Q: How can a nanobody hold on to a surface that mixes leucines and prolines with charged side chains and exposed backbone?

A: It has to cover the greasy parts without leaving polar groups buried and unpaired. The target here is the YcgL domain-containing protein D6721_03960 from Gammaproteobacteria. Every structure and outcome we discuss is a computed view of the interface, not a laboratory measurement.

Q: The target sequence is: MVAGAPGWPGDVRGRREAVTEPAEARLQCVVYKGRRHPDVYLYLREGAAFTCVPEGLLRALGPLEAVLHLELHPGRRLAQADVRQVLHQLRTQGYYLQLPPQKTSL

The starting nanobody is: EVQLVESGGGLVQTGGSLRLSCTASGSIANFILMGWYRQVPGTQYELVAGILLGIYIVYEDSVKGRFTISRDNAKNTLYLQMNSLKPEDTGMYYCAGESGPRKKSSWGQGTQVTVSS

Folding the sequences together gives this model.
Amino acid sequence: MVAGAPGWPGDVRGRREAVTEPAEARLQCVVYKGRRHPDVYLYLREGAAFTCVPEGLLRALGPLEAVLHLELHPGRRLAQADVRQVLHQLRTQGYYLQLPPQKTSL
Amino acid sequence: EVQLVESGGGLVQTGGSLRLSCTASGSIANFILMGWYRQVPGTQYELVAGILLGIYIVYEDSVKGRFTISRDNAKNTLYLQMNSLKPEDTGMYYCAGESGPRKKSSWGQGTQVTVSS
């Protein structure tokens, strides 16, 4: 019987398997907070040096404290950010800066 | 390459005010951090006030409550309103923008602020 022949009941052979996530879709990072602005978080790709972060930004945040080690993937939900944008920035620049919600954006 | 030009510096007495301006030759929207730096004599530059990602404002502790950073996107201009000036505020003030570690920072030539007792 040829797949897709007219009139046979219950043939669902047109379904495709879910696409397997690429290996590079997952990424390990460390989340830091700065003492000067404790509601701002800096994500740093695991193994990256702080030299990948603009110096003025590091100085503005003050001393950093690692608060979380995190695995990111496209299915992960983040409270204040689109995980796909976070992954993109971590891959391309080594860091991501998460700002608190702004009151004027309510 | 965006060019930055500062103005508005000068000599002022303690308790006085100045307004610094920084005019850009192009859009300032792509800077991750744009702000005002001052050079502490004999040392490195310090960030006095900055705007992160175009929306989050930061100040150095010593100027908080006295200085106000703002910008006018239509004029591609960054401002620093400096009130209640103290002799410790004396220095060369620079406007600068950072687009990322792979891109060179843009810096102005500086404007001198001198606060007399």

How do they fit together?

A: The starting design has no reliable predicted pose. Residues are numbered sequentially along each chain, not by an antibody scheme.

Q: How does predicted binding shift, if at all, with E98→Y + P101→A in the binder's CDR3?

A: Downward. The pair removes a charge and a rigid proline, but with no dependable pose before or after, neither substitution can be singled out.

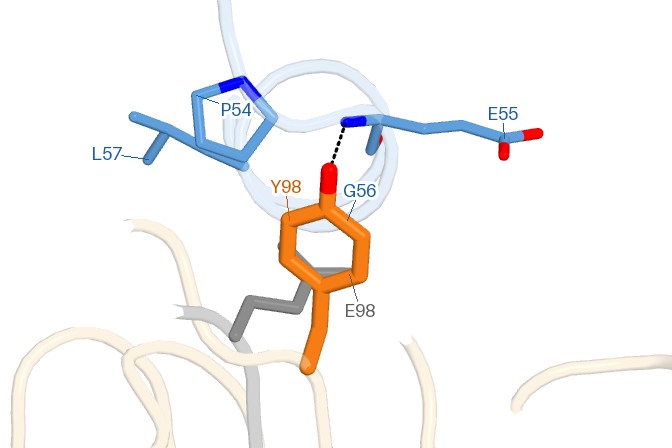
E98→Y near target P54, E55, G56 and L57, with the old side chain gray, the new one orange and the target's residues blue. These views use one predicted model apiece and draw its polar contacts as dashes; the description keeps to bonds found in a majority of the models.

Q: Judge Y56→D in CDR2: does predicted binding drop?

A: Yes, it drops. An aromatic ring gives way to a small acid, though the pose remains too uncertain to say what is lost.

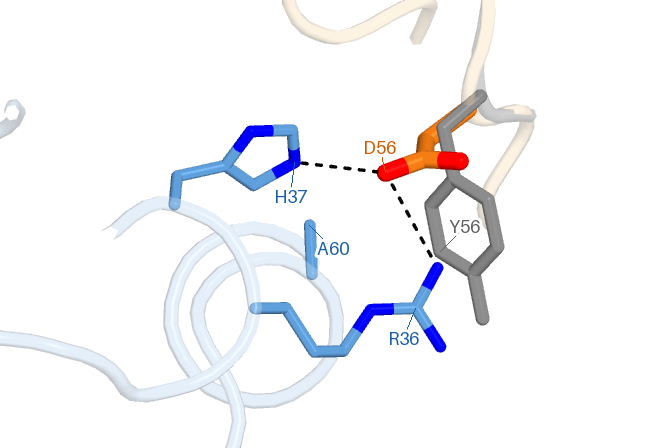
Y56→D near target R36, H37 and A60, with the old binder laid onto the new pose.

Q: Would L53→I, also in CDR2, lose grip on the target?

A: Yes, its predicted grip loosens. Only the side chain's branching changes, and there are no trustworthy contacts to explain the result.

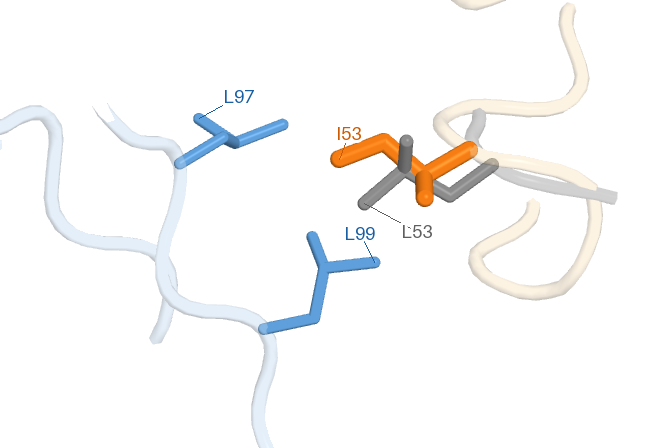
L53→I beside target L97 and L99.

Q: Is predicted binding gained or reduced with I55→R in CDR2?

A: Gained, and a credible pose appears. The arginine lies against target L99 and Q102 and hydrogen-bonds to the backbone of target P100. Its long stem and polar tip seem to suit this loop, since isoleucine's side chain cannot donate such a bond. This becomes the best design so far.

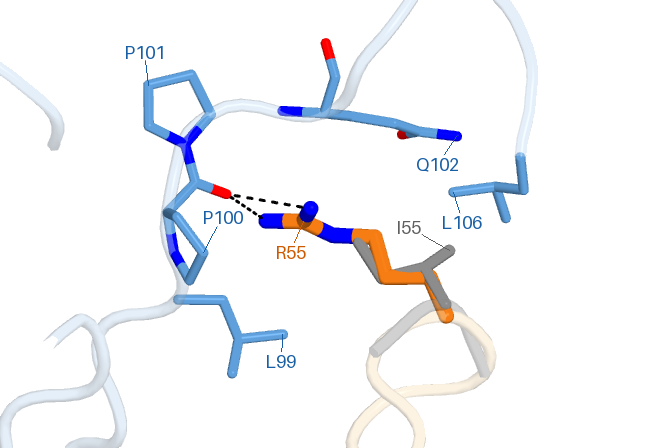
I55→R with target L99, P100, P101, Q102 and L106.

Q: Should I expect I32→V + L52→D to leave binding intact, or change it?

A: Expect a large change for the worse, with no dependable pose left. In CDR1, I32 only grazes target Q93 and Y95, while L52 in CDR2 rests on target L57 and L97. Putting a charge among those leucines is the likelier cause, although this mutant cannot separate the two substitutions.

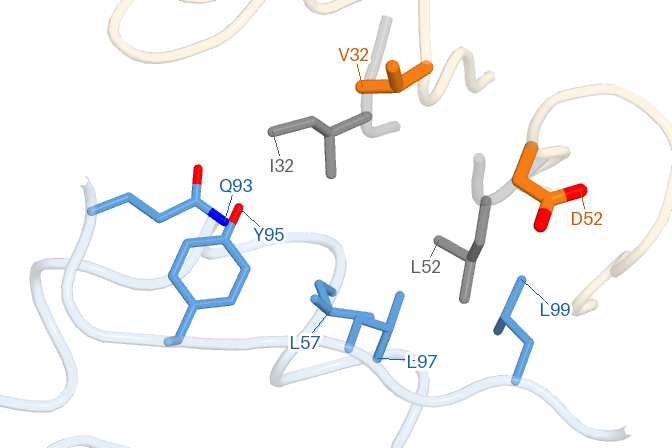
L52→D + I32→V laid onto the earlier pose, with target L57, Q93, Y95, L97 and L99.

Q: Would L52→W count as affinity-maturing?

A: No, it erodes predicted affinity. Tryptophan keeps target L57, leaves L97 and reaches H37, V40, A60 and L61, but the pose shifts. Despite new contacts elsewhere, including a hydrogen bond from binder E98 to the target G56 backbone, binder R55 loses its bond to target P100, and binder Y37 and L47 leave target G56. The ring may be too bulky for the earlier fit.

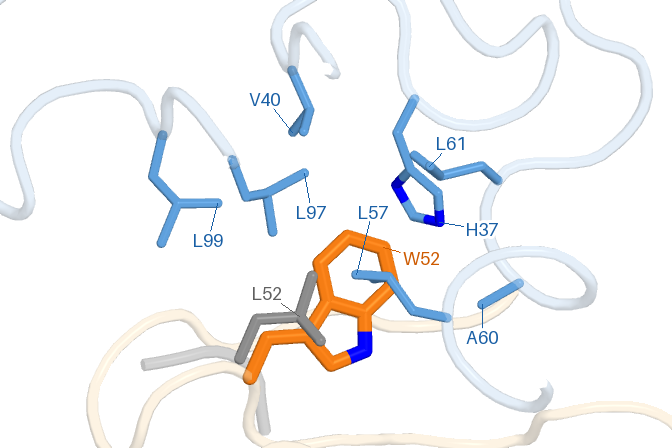
L52→W among target H37, V40, L57, A60, L61, L97 and L99.

Q: Which way does predicted binding shift with I32→V alone?

A: Upward. Where isoleucine just brushes target Q93 and Y95, the smaller valine settles against Y95, perhaps a neater fit, although binder Y37 loses touch with target G56. The valine is carried forward, and its success points to the aspartate as the problem in the earlier pair.

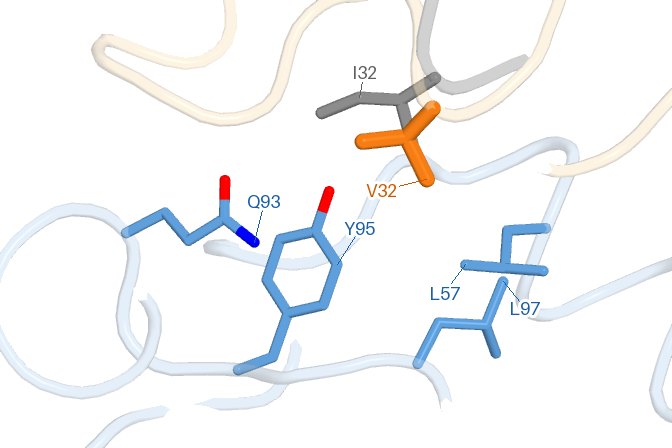
I32→V near target L57, Q93, Y95 and L97.

Q: Does predicted binding drop with V58→D in CDR2?

A: Yes, steeply, and the pose becomes unreliable. Valine sits against target H37 and A60. A carboxylate there would probably have to shed water without finding enough polar partners in return.

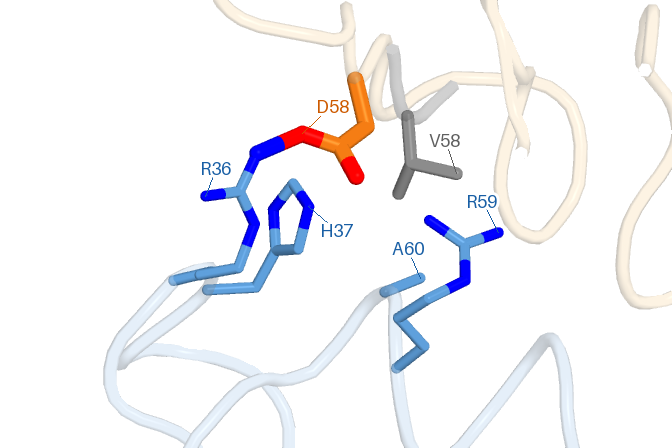
V58→D with target R36, H37, R59 and A60.

Q: Would the E98→T mutant lose grip?

A: Yes, its modelled grip loosens greatly, and no convincing pose remains. Glutamate leans on target P54, and the shorter, branched threonine may not fit the same way. That contact alone hardly explains so large a loss.

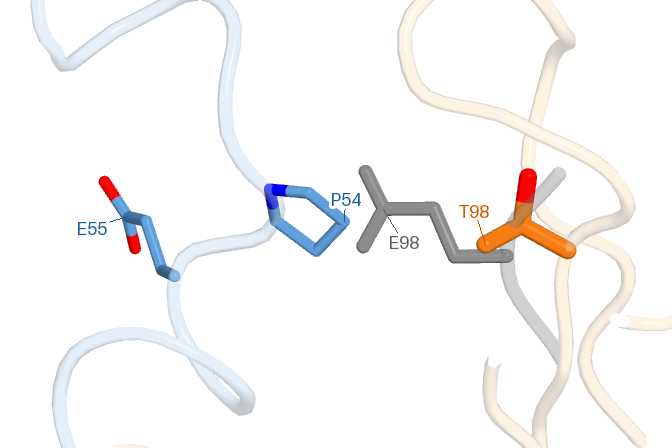
E98→T laid onto the earlier pose, beside target P54 and E55.

Q: Is predicted binding gained or reduced with L52→I?

A: Gained. Leucine now touches target L57, L97 and L99, whereas isoleucine keeps only L57, and binder V58 leaves target A60. However, binder E98 gains a hydrogen bond to the target G56 backbone, and binder K64 no longer sits near the like-charged target R36. The benefit may lie in how the whole nanobody settles. This is now the best design so far.

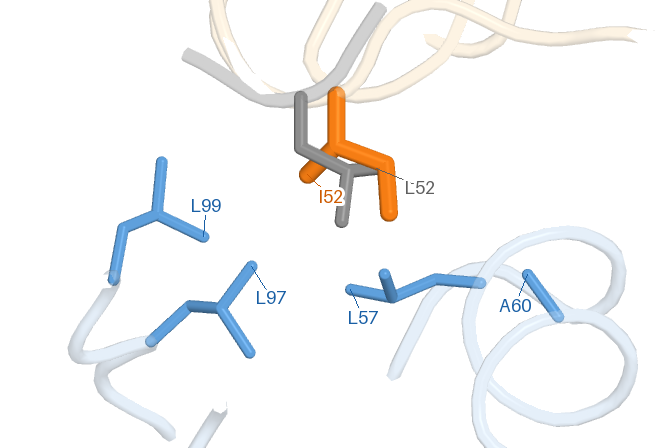
L52→I with target L57, A60, L97 and L99.

Q: On this background, should I expect E98→T to leave binding intact?

A: No, the predicted change is much for the worse. Threonine still meets target P54 but loses the hydrogen bond to the G56 backbone. Since it also fares badly before that bond is present, glutamate's length or charge probably matters more broadly.

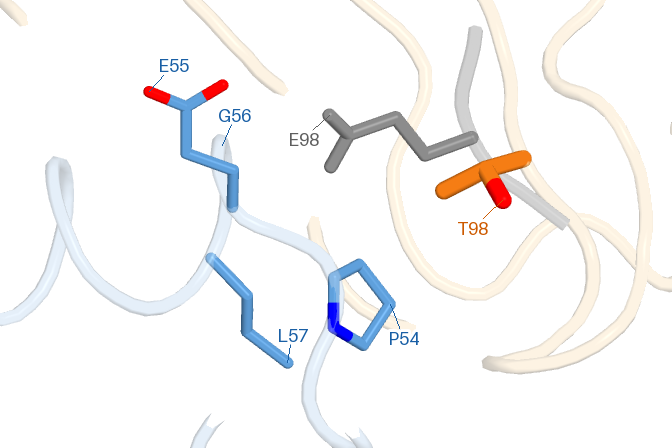
E98→T with target P54, E55, G56 and L57.

Q: Would R55→K mature affinity?

A: No, predicted affinity erodes. Lysine keeps the charge and the contact with target L99, but loses Q102 and the bond to the P100 backbone. A new contact between binder P101 and target C52 does not make up for it. Positive charge alone appears insufficient.

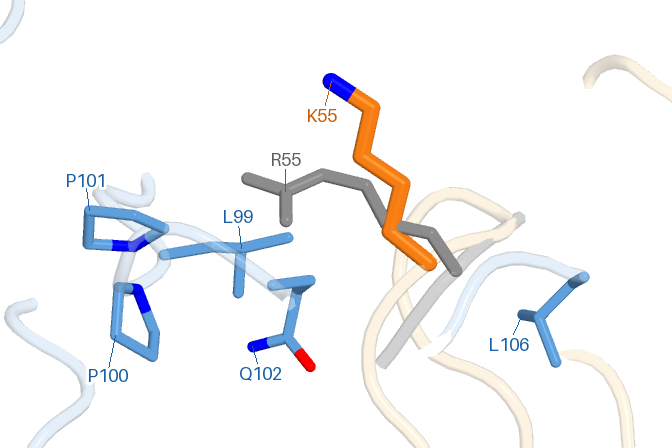
R55→K with target L99, P100, P101, Q102 and L106.

Q: How does predicted binding shift with K103→M in CDR3?

A: It stays about the same. Neither side chain makes a lasting contact with the target in this pose, so there is little to gain or lose. Lysine stays.

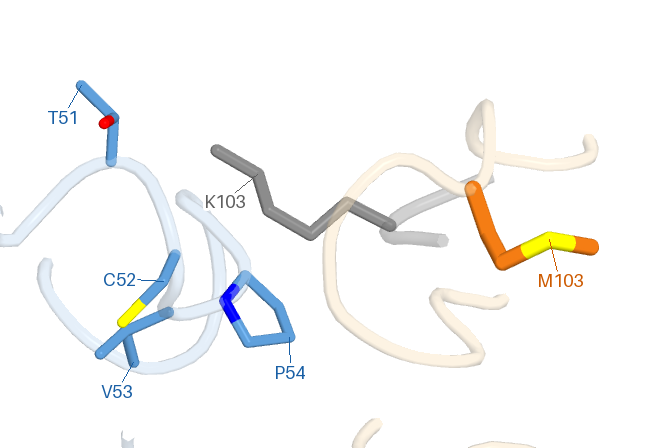
K103→M with target T51, C52, V53 and P54.

Q: Judge R55→M: does predicted binding drop?

A: Yes. Like lysine, methionine reaches target L99 but gives up Q102 and the P100 hydrogen bond. Together, the two mutants suggest that arginine's broad, hydrogen-donating guanidinium group is what counts.

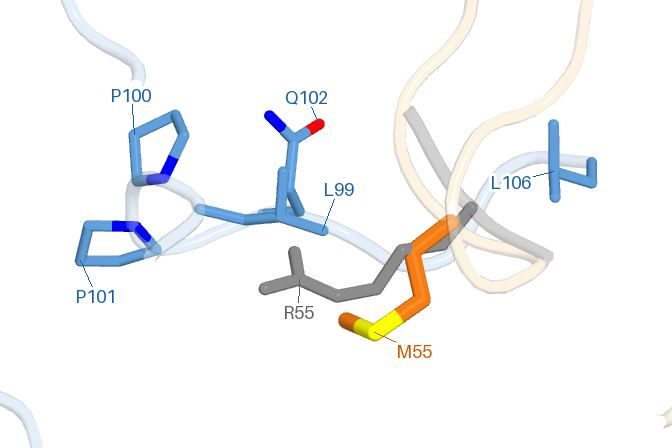
R55→M with target L99, P100, P101, Q102 and L106.

Q: Would I52→F lose grip?

A: Yes, its predicted grip loosens sharply. Phenylalanine adds target A60 and L99 to L57, and binder E98 packs against target G56, but the pose moves. Binder R55 loses its P100 bond and Q102 contact, and binder Y56 loses a hydrogen bond to target H37. As with tryptophan, a ring here seems to buy local contact at its neighbors' expense.

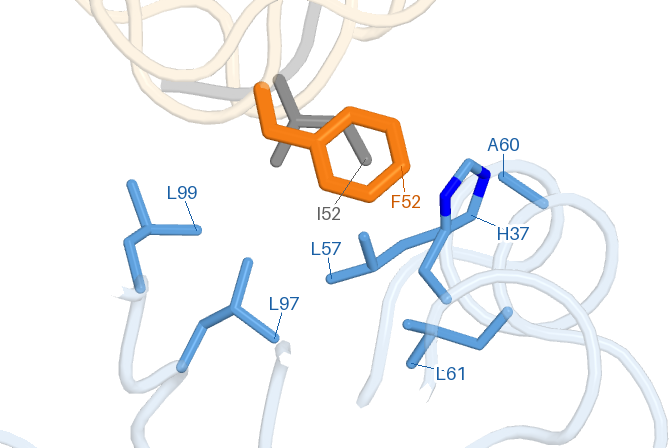
I52→F among target H37, L57, A60, L61, L97 and L99.

Q: Is predicted binding gained or reduced with V58→I + S99→G?

A: Gained, and both are kept. Isoleucine rests on target H37 as valine does, and glycine in CDR3 skims target P54 as serine does. The new feature is a hydrogen bond from binder K103 to the target T92 backbone. Glycine might let the loop adjust, or isoleucine might fit more snugly, but neither can be credited alone.

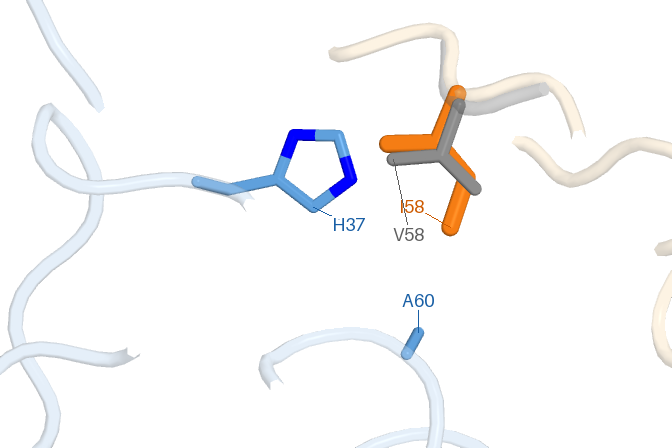
V58→I beside target H37 and A60.

Q: Which design is best overall?

A: That last mutant, carrying I32→V + L52→I + I55→R + V58→I + S99→G. It is predicted to bind far better than the start, with moderate confidence in the interface.

Its sequence is: EVQLVESGGGLVQTGGSLRLSCTASGSIANFVLMGWYRQVPGTQYELVAGIILGRYIIYEDSVKGRFTISRDNAKNTLYLQMNSLKPEDTGMYYCAGEGGPRKKSSWGQGTQVTVSS

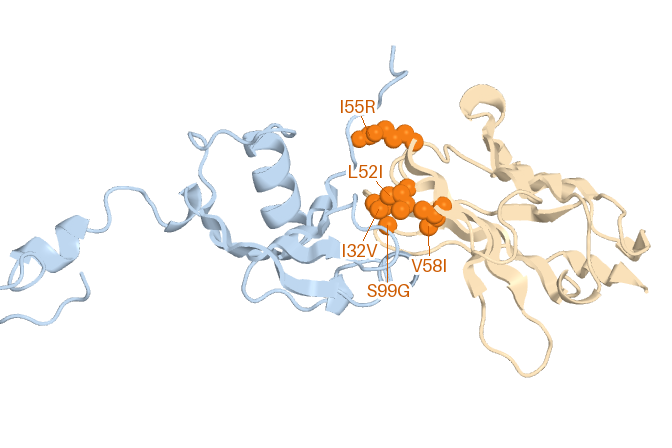
The final complex, with the target pale blue, the binder pale orange and side chains that differ from the start as orange spheres.

Q: What does this target want from a binder?

A: The predictions favor an interface carried mainly by CDR2. Binder I52, L53 and I58 supply aliphatic surfaces for target L57, the L97/L99 pair and H37, respectively. Binder Y56 hydrogen-bonds to target H37 and D39 while also packing against V40, L99 and P100. Position 55 favors arginine, which combines packing with a bond to the target P100 backbone.

Around that core, CDR1 favors valine at 32 and places L33 on target G56. In CDR3, E98 and K103 bond to the target backbone at G56 and T92, though lysine's value in the final pose is untested.

The predictions argue against aromatic rings at binder position 52, aspartate at 56 or 58 and probably at 52, isoleucine at 53, and threonine at 98. Extra packing does not appear to pay when it disturbs the surrounding hydrogen bonds.